Interviewer: The target is TPD1 protein homolog 1-like, from flowering plants: MAATLYVLGLLLLIAFSQDVARAEGRALLQNGACTYEDITISNGVTGKHPSGIPIYSVVILNECDFPCNISNIRLRCGWFTSATLINPNGFRRLQYDDCLVNNGRPLLPGIAVSFHYTAQFLNPLSVSSADISC

The starting nanobody is: QVQLVESGGGSVQAGGSLRLSCAASGVISGLESMGWFRQAPGKQREFVAAILLIVDKPYYADSVKGRFTITRDNAKNTMYLQMDSLKPEDTAVYYCNAAETPNIRGLDGYWGQGTQVTVSS

Predicted complex (target, then binder):
């Protein structure tokens, strides 16, 4: 009786510590389940201004299948420039090669930020950093 | 108001193919995404495939990548889902979705009435 209760109590403590380790493992694996590589960027010509300057469309999408919010998304953007205004709450350059997406707000799974820019040539964009919260 | 009508569902044996169609009508100029979702008995509706219209780029759930292809015919305002190498797990009611926001989860948008796809082993 008492030995059985001690063994069950130890098994419950082991199970509890395994549950804590699994929760910590999920937090450690949140980048393994989703990473900032699950932020995808589409950036290409979709139109032309009457002046002949190309119009590019950008979509920045959280493609993670796991419920991870991705925030504080920064892009390598070089000397990003646009002849037309972009809503700064969606996308803006902070400094050379450092652009902020969604004003740092979380991008929920399956949600995108989109915008147009006008430029003579494509301005390459790639993810430089982001915070992942699952 | 946007109206979506699905067609092309049916029964097929495993390994077979089906092609779903979704015709859109009404005030469609504001749409930013279109897609396919499915719901199997006893399960929640899940994402299958979508197109973000601003960039005309397809997106797929991992479970269907390489087997399903989403396309559009802009002249007919119709979206298609070509479903190849079908598995019994693909059995579901397939819903067309369209939204005025750029998303692939169908959180806010218009829905069709659905078309049944049944894949027998």
């Amino acid at each position: 009786m008492a030995a059985t209760l001690y063994v069950l109590g130890l098994l419950l403590l082991i199970a509890f510590s395994q549950d804590v380790a699994r929760a910590e493992g999920r937090a450690l694996l949140q980048n393994g389940a989703c990473t900032y590589e699950d932020i995808t960027i589409s950036n290409g010509v979709t139109g032309k201004h009457p002046s002949g300057i190309p119009i590019y469309s950008v979509v920045i999408l959280n493609e993670c299948d796991f419920p991870c919010n991705i925030s504080n998304i920064r892009l390598r953007c070089g000397w990003f420039t646009s002849a037309t205004l972009i809503n700064p709450n969606g996308f803006r350059r902070l400094q050379y090669d450092d652009c902020l997406v969604n004003n740092g707000r979380p991008l929920l799974p399956g949600i995108a930020v989109s915008f147009h820019y006008t430029a003579q040539f494509l301005n390459p964009l790639s993810v430089s950093s982001a915070d992942i919260s699952c | 108001q946007v109206q979506l009508v699905e067609s092309g569902g049916g029964s097929v044996q495993a390994g077979g193919s089906l092609r779903l169609s979704c015709a859109a009508s009404g005030v469609i100029s504001g749409l930013e995404s279109m897609g396919w979702f499915r719901q199997a008995p006893g399960k929640q509706r899940e994402f299958v495939a979508a197109i973000l219209l601003i960039v005309d780029k397809p997106y797929y759930a991992d479970s269907v990548k390489g087997r399903f292809t989403i396309t559009r015919d802009n002249a007919k305002n119709t979206m298609y889902l070509q479903m190849d190498s079908l598995k019994p797990e693909d059995t579901a009611v397939y819903y067309c979705n369209a939204a005025e926001t750029p998303n692939i989860r169908g959180l806010d948008g218009y829905w069709g009435q659905g078309t049944q796809v049944t894949v027998s082993s």

Where do they meet?

Designer: The structures and binding effects here are all predictions, with no binder made or tested. Numbering is sequential along each chain, not an antibody scheme.

The site is mostly strands. In the binder's CDR2, I54 rests against target S57, S114 and H116, V55 against target S42, S57 and V59, and Y59 against target L61 and E63. In CDR3, P102 and I104 form backbone hydrogen bonds with target A112 and G110 respectively, and R105 makes a salt bridge with target D65. Each design is compared with the reference, the best one so far.

Interviewer: True or false: I to R at position 54, with I to L at position 104, strengthens binding.

Designer: False; predicted binding gets much weaker. No reliable pose emerges to show what becomes of binder I54's packing, or of I104's against target L61 and G110, and the two effects cannot be separated.

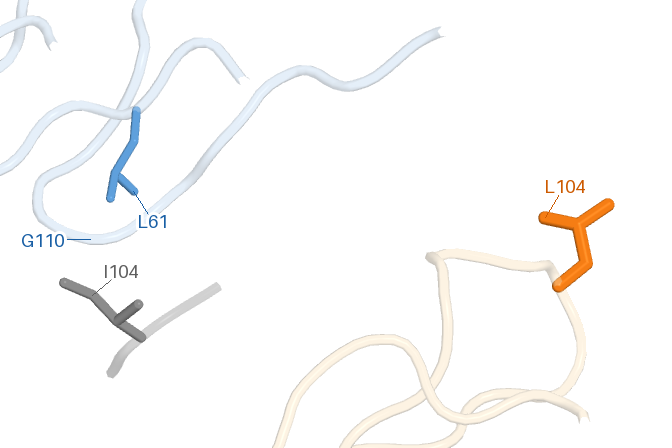
I to L at position 104, overlaid on the earlier pose, with the old side chain gray, the new one orange, and target L61 and G110 blue. In every panel, a dashed line is a polar contact in that particular model; the description keeps to bonds found in a majority of the models.

Interviewer: Is L to I at position 52 worth synthesizing for tighter binding?

Designer: Yes, likely worth it: predicted binding improves, making this the reference. Leucine only grazes target V59, L61 and A112, whereas isoleucine settles against V59. Branching nearer the backbone may suit that hydrophobic spot, enough to outweigh binder R105 losing a hydrogen bond to the target's C64 backbone.

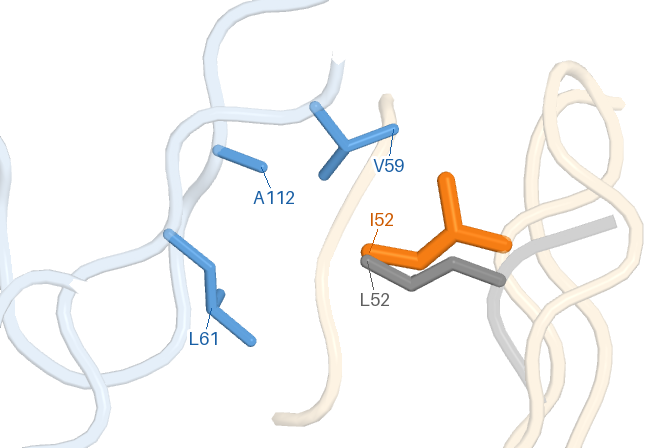
L to I at position 52, beside target V59, L61 and A112.

Interviewer: Characterise the effect of I to L at position 104 alone.

Designer: Unfavourable: modelled binding suffers greatly. Leucine keeps the contact with target L61 and the backbone bond to G110, but stops packing against G110. That lost fit may be costly in this particular reference.

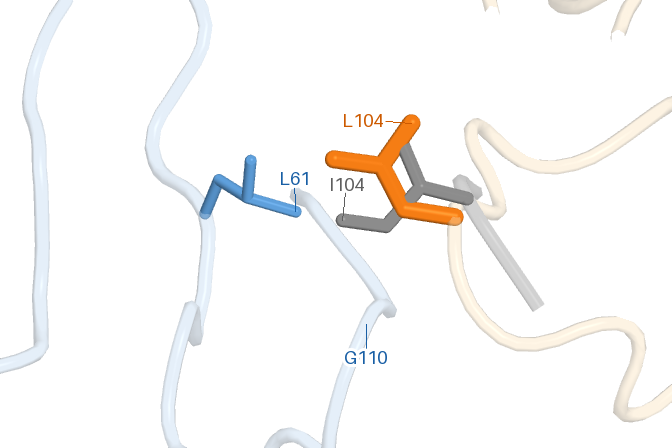
I to L at position 104, beside target L61 and G110.

Interviewer: Do I to N at position 54 and I to H at position 104 make the binder stickier?

Designer: No, far less sticky in the prediction, with no dependable pose. Binder I54 covers target S57, S114, F115 and H116, and I104 covers target L61 and G110. More polar replacements probably suit those surfaces poorly.

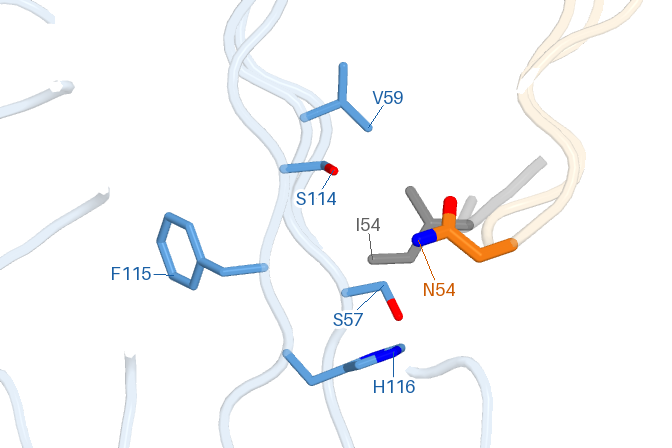
I to N at position 54, overlaid on the earlier pose near target S57, S114, F115 and H116.

Interviewer: True or false: P to V at position 102, N to V at position 103 and R to N at position 105 together strengthen binding.

Designer: False; computed binding gets far weaker, and the placement is uncertain. In the reference, this loop follows target P109 through A112. Losing proline's rigidity might disturb the backbone pairing, though any of the three mutations could be responsible.

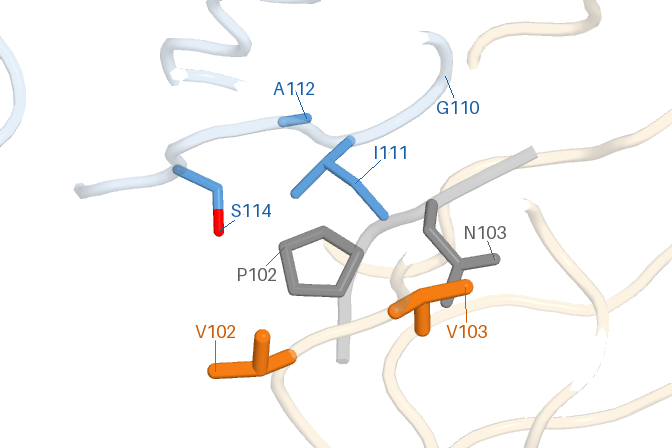
P to V at position 102 and N to V at position 103, overlaid on the earlier pose near target I111 and A112.

Interviewer: Is S to T at position 33, with V to M at position 55, worth synthesizing?

Designer: Yes, likely worth it: binding is predicted to improve, and both mutations carry forward. Binder V55 touches target S57 and V59 in the reference. The longer, flexible methionine also reaches target S42, as binder K57 now does. Position 33 makes no lasting contact either way, so methionine is the likelier contributor, although no design isolates it.

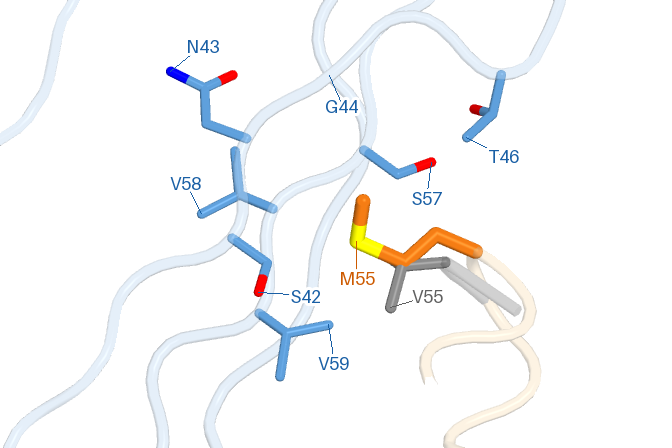
V to M at position 55, beside target S42, S57 and V59.

Interviewer: Characterise the effect of Y to R at position 59.

Designer: Unfavourable: predicted binding falls sharply, leaving no trustworthy pose. Tyrosine lies against target L61 and E63. Arginine could in principle pair with that glutamate, but the aromatic ring's broad packing surface seems to matter more.

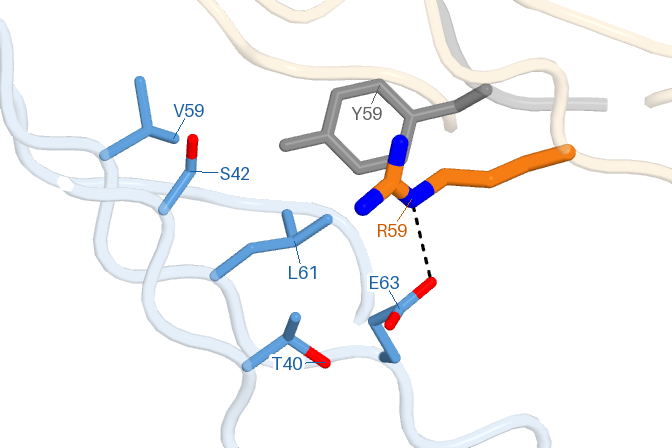
Y to R at position 59, beside target L61 and E63.

Interviewer: Do E to N at position 32, E to K at position 100 and I to L at position 104 make it stickier?

Designer: Yes, stickier by prediction, and this becomes the reference. Binder I104 has by now lost its packing on target L61 and rests only on G110. Leucine trades that for L61 while keeping the backbone bond. Binder E32 only brushes target S114, and N32, E100 and K100 make no stable contact.

Removing negative charge might help near target E63 and D65, but that is conjecture. The same leucine hurts alone in an earlier reference, and the contacts do not fully explain the difference.

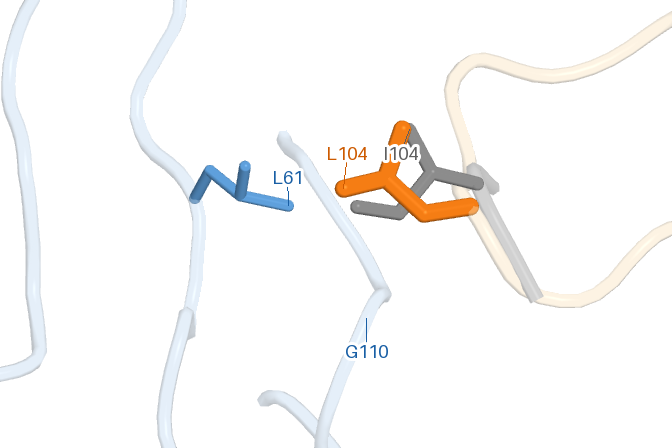
I to L at position 104, with target L61 and G110.

Interviewer: True or false: I to L at position 54, with N to G at position 103, strengthens binding.

Designer: False; modelled binding gets much weaker. Binder L54 leaves target S114, F115 and H116, sitting on S57 and V59 with a backbone hydrogen bond to S42. Glycine gives up asparagine's packing on target I111 and merely skims L61 and G110. Binder M55 also loses target N43 and T46, which it reaches in the reference, suggesting a shifted interface.

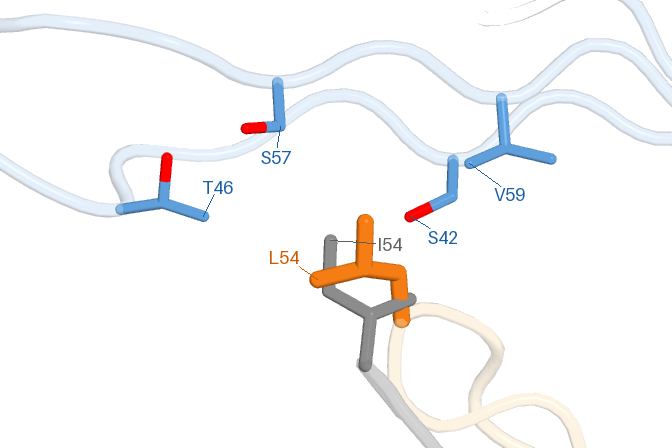
I to L at position 54, with the old binder overlaid on the new pose near target S42, T46, S57 and V59.

Interviewer: Is I to Y at position 54 worth synthesizing?

Designer: No, it is expected to bind far worse, and no clear pose forms. Isoleucine fits against target S57 and S114 through H116, where tyrosine's ring may be too bulky.

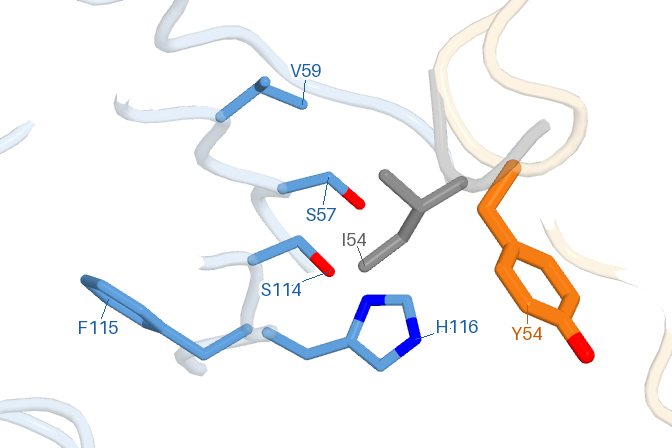
I to Y at position 54, overlaid on the earlier pose near target S57, S114, F115 and H116.

Interviewer: Characterise the effect of Y to I at position 59.

Designer: Unfavourable: computed binding suffers badly, and the binder cannot be placed reliably. Hydrophobicity alone seems insufficient, as the shorter isoleucine probably cannot span target L61 and E63 like tyrosine.

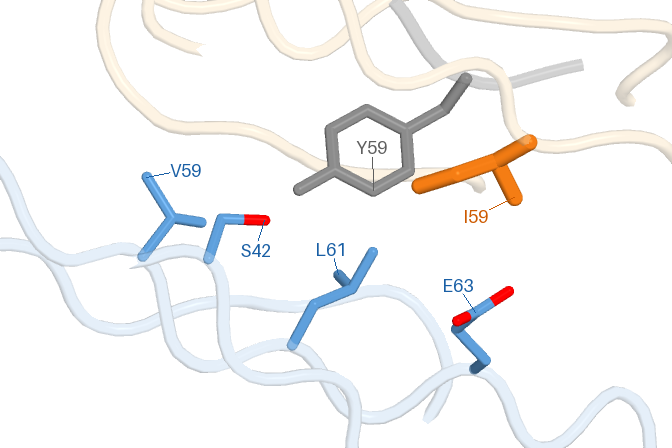
Y to I at position 59, beside target L61 and E63.

Interviewer: Does L to S at position 104 make it stickier?

Designer: No, much less sticky as modelled, with no settled pose. Serine could still offer its backbone to target G110, but its small polar side chain is probably a poor substitute for leucine against target L61.

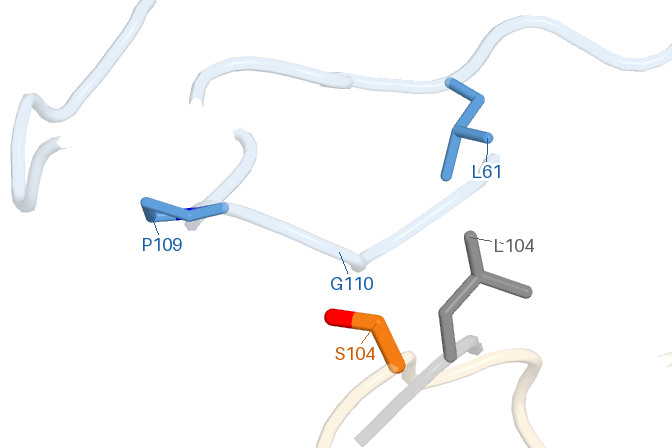
L to S at position 104, overlaid on the earlier pose near target L61, P109 and G110.

Interviewer: True or false: I to N at position 52, with R to Q at position 105, strengthens binding.

Designer: False; predicted binding gets far weaker, and the pose is unresolved. Asparagine puts a polar group where isoleucine meets target V59, while glutamine shortens a side chain now lying along target G110 and I111. Either could cost packing.

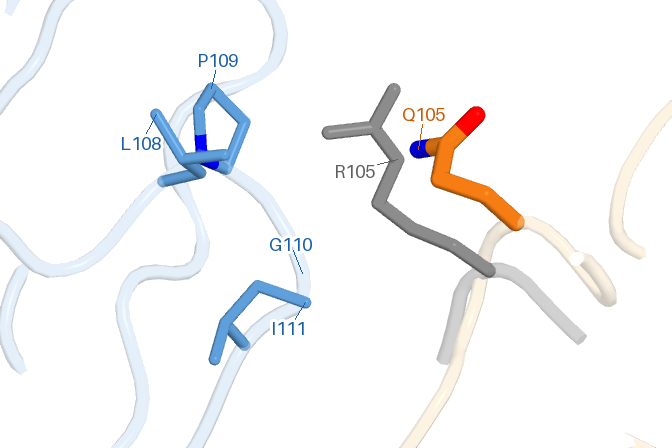
R to Q at position 105, overlaid on the earlier pose near target G110 and I111.

Interviewer: Is a design with I to S at position 54, P to N at position 102 and R to Y at position 105 worth synthesizing?

Designer: No, it is predicted to bind much worse, without a credible pose. It alters both CDR2's packing around target F115 and CDR3's along target G110 through A112, so no single mutation can be blamed.

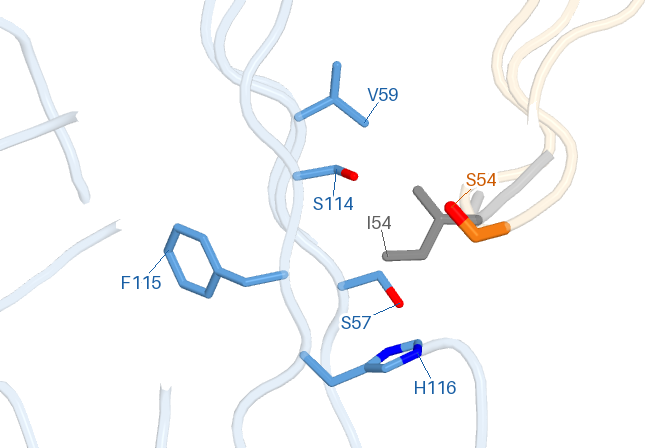
I to S at position 54, overlaid on the earlier pose near target S57, S114, F115 and H116.

Interviewer: Characterise the effect of Y to K at position 59 with R to L at position 105.

Designer: Unfavourable: expected binding drops steeply, and the new contacts are uncertain. Losing the ring over target L61 and E63 fits the other results at binder position 59, though replacing the arginine along target G110 and I111 may contribute.

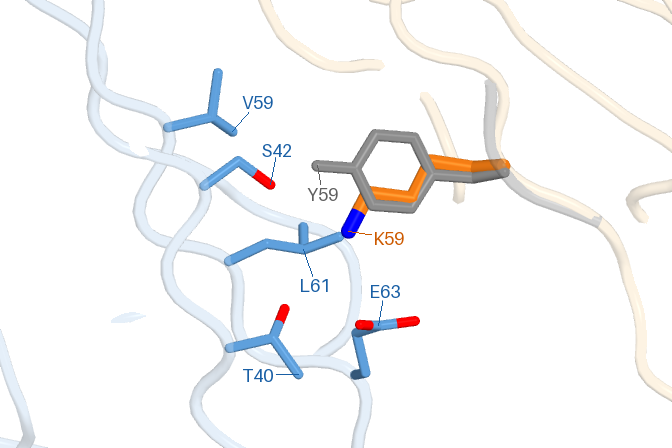
Y to K at position 59, overlaid on the earlier pose near target L61 and E63.

Interviewer: Do I to L at position 54 and L to I at position 104 make it stickier?

Designer: No, far less sticky in the prediction. Binder L54 keeps target S57 and H116 but loses S114 and F115, while binder I104 packs against target G110 instead of L61. Binder R105 regains its salt bridge to target D65 and its hydrogen bond to the C64 backbone, yet these apparently cannot offset the lost packing.

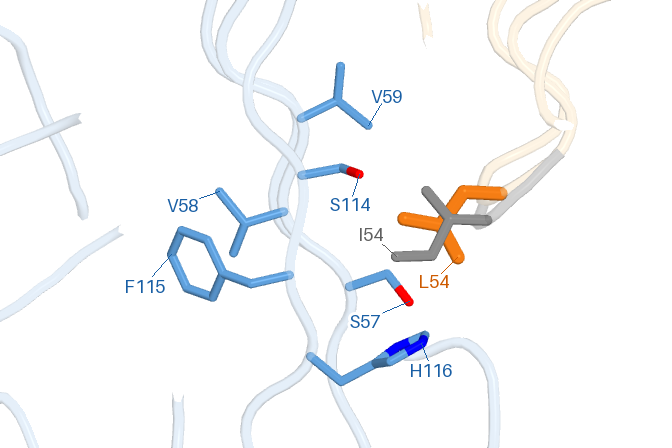
I to L at position 54, beside target S57, S114, F115 and H116.

Interviewer: Which design is best overall?

Designer: The one carrying N32, T33, I52, M55, K100 and L104. It has a confidently modelled interface and is predicted to bind far better than the start: QVQLVESGGGSVQAGGSLRLSCAASGVISGLNTMGWFRQAPGKQREFVAAIILIMDKPYYADSVKGRFTITRDNAKNTMYLQMDSLKPEDTAVYYCNAAKTPNLRGLDGYWGQGTQVTVSS

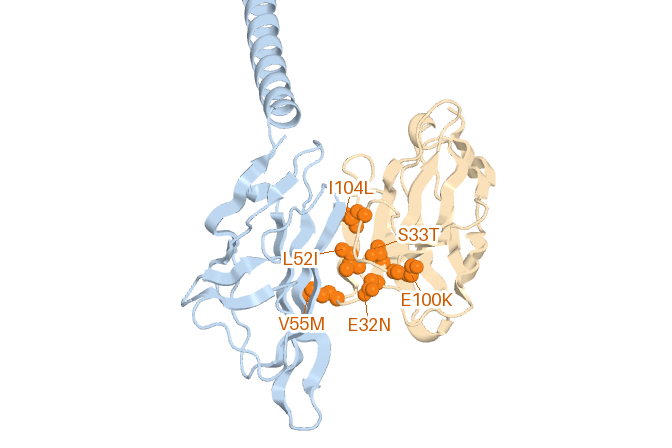
The whole final complex, with the target pale blue, the binder pale orange and side chains that differ from the start as orange spheres.

Interviewer: What does this target want from a binder?

Designer: The predictions favor closely fitted, largely nonpolar packing. In CDR2, that means isoleucine at 52 against target V59, isoleucine at 54 against target S57 and S114 through H116, and tyrosine at 59 over target L61 and E63. A flexible methionine at 55 spreads across target S42, N43, T46 and S57 through V59.

In CDR3, they favor keeping the backbone bonds from P102 and position 104 to target A112 and G110, with binder N103 and R105 against target I111. Position 104 suits a branched hydrophobic residue, with leucine favored only in the design that also brings N32 and K100.

They argue against removing the ring at binder position 59, putting polar residues at 52, 54 or 104, reshaping I54, or trading packing for a salt bridge, though several of these warnings rest on combined mutations.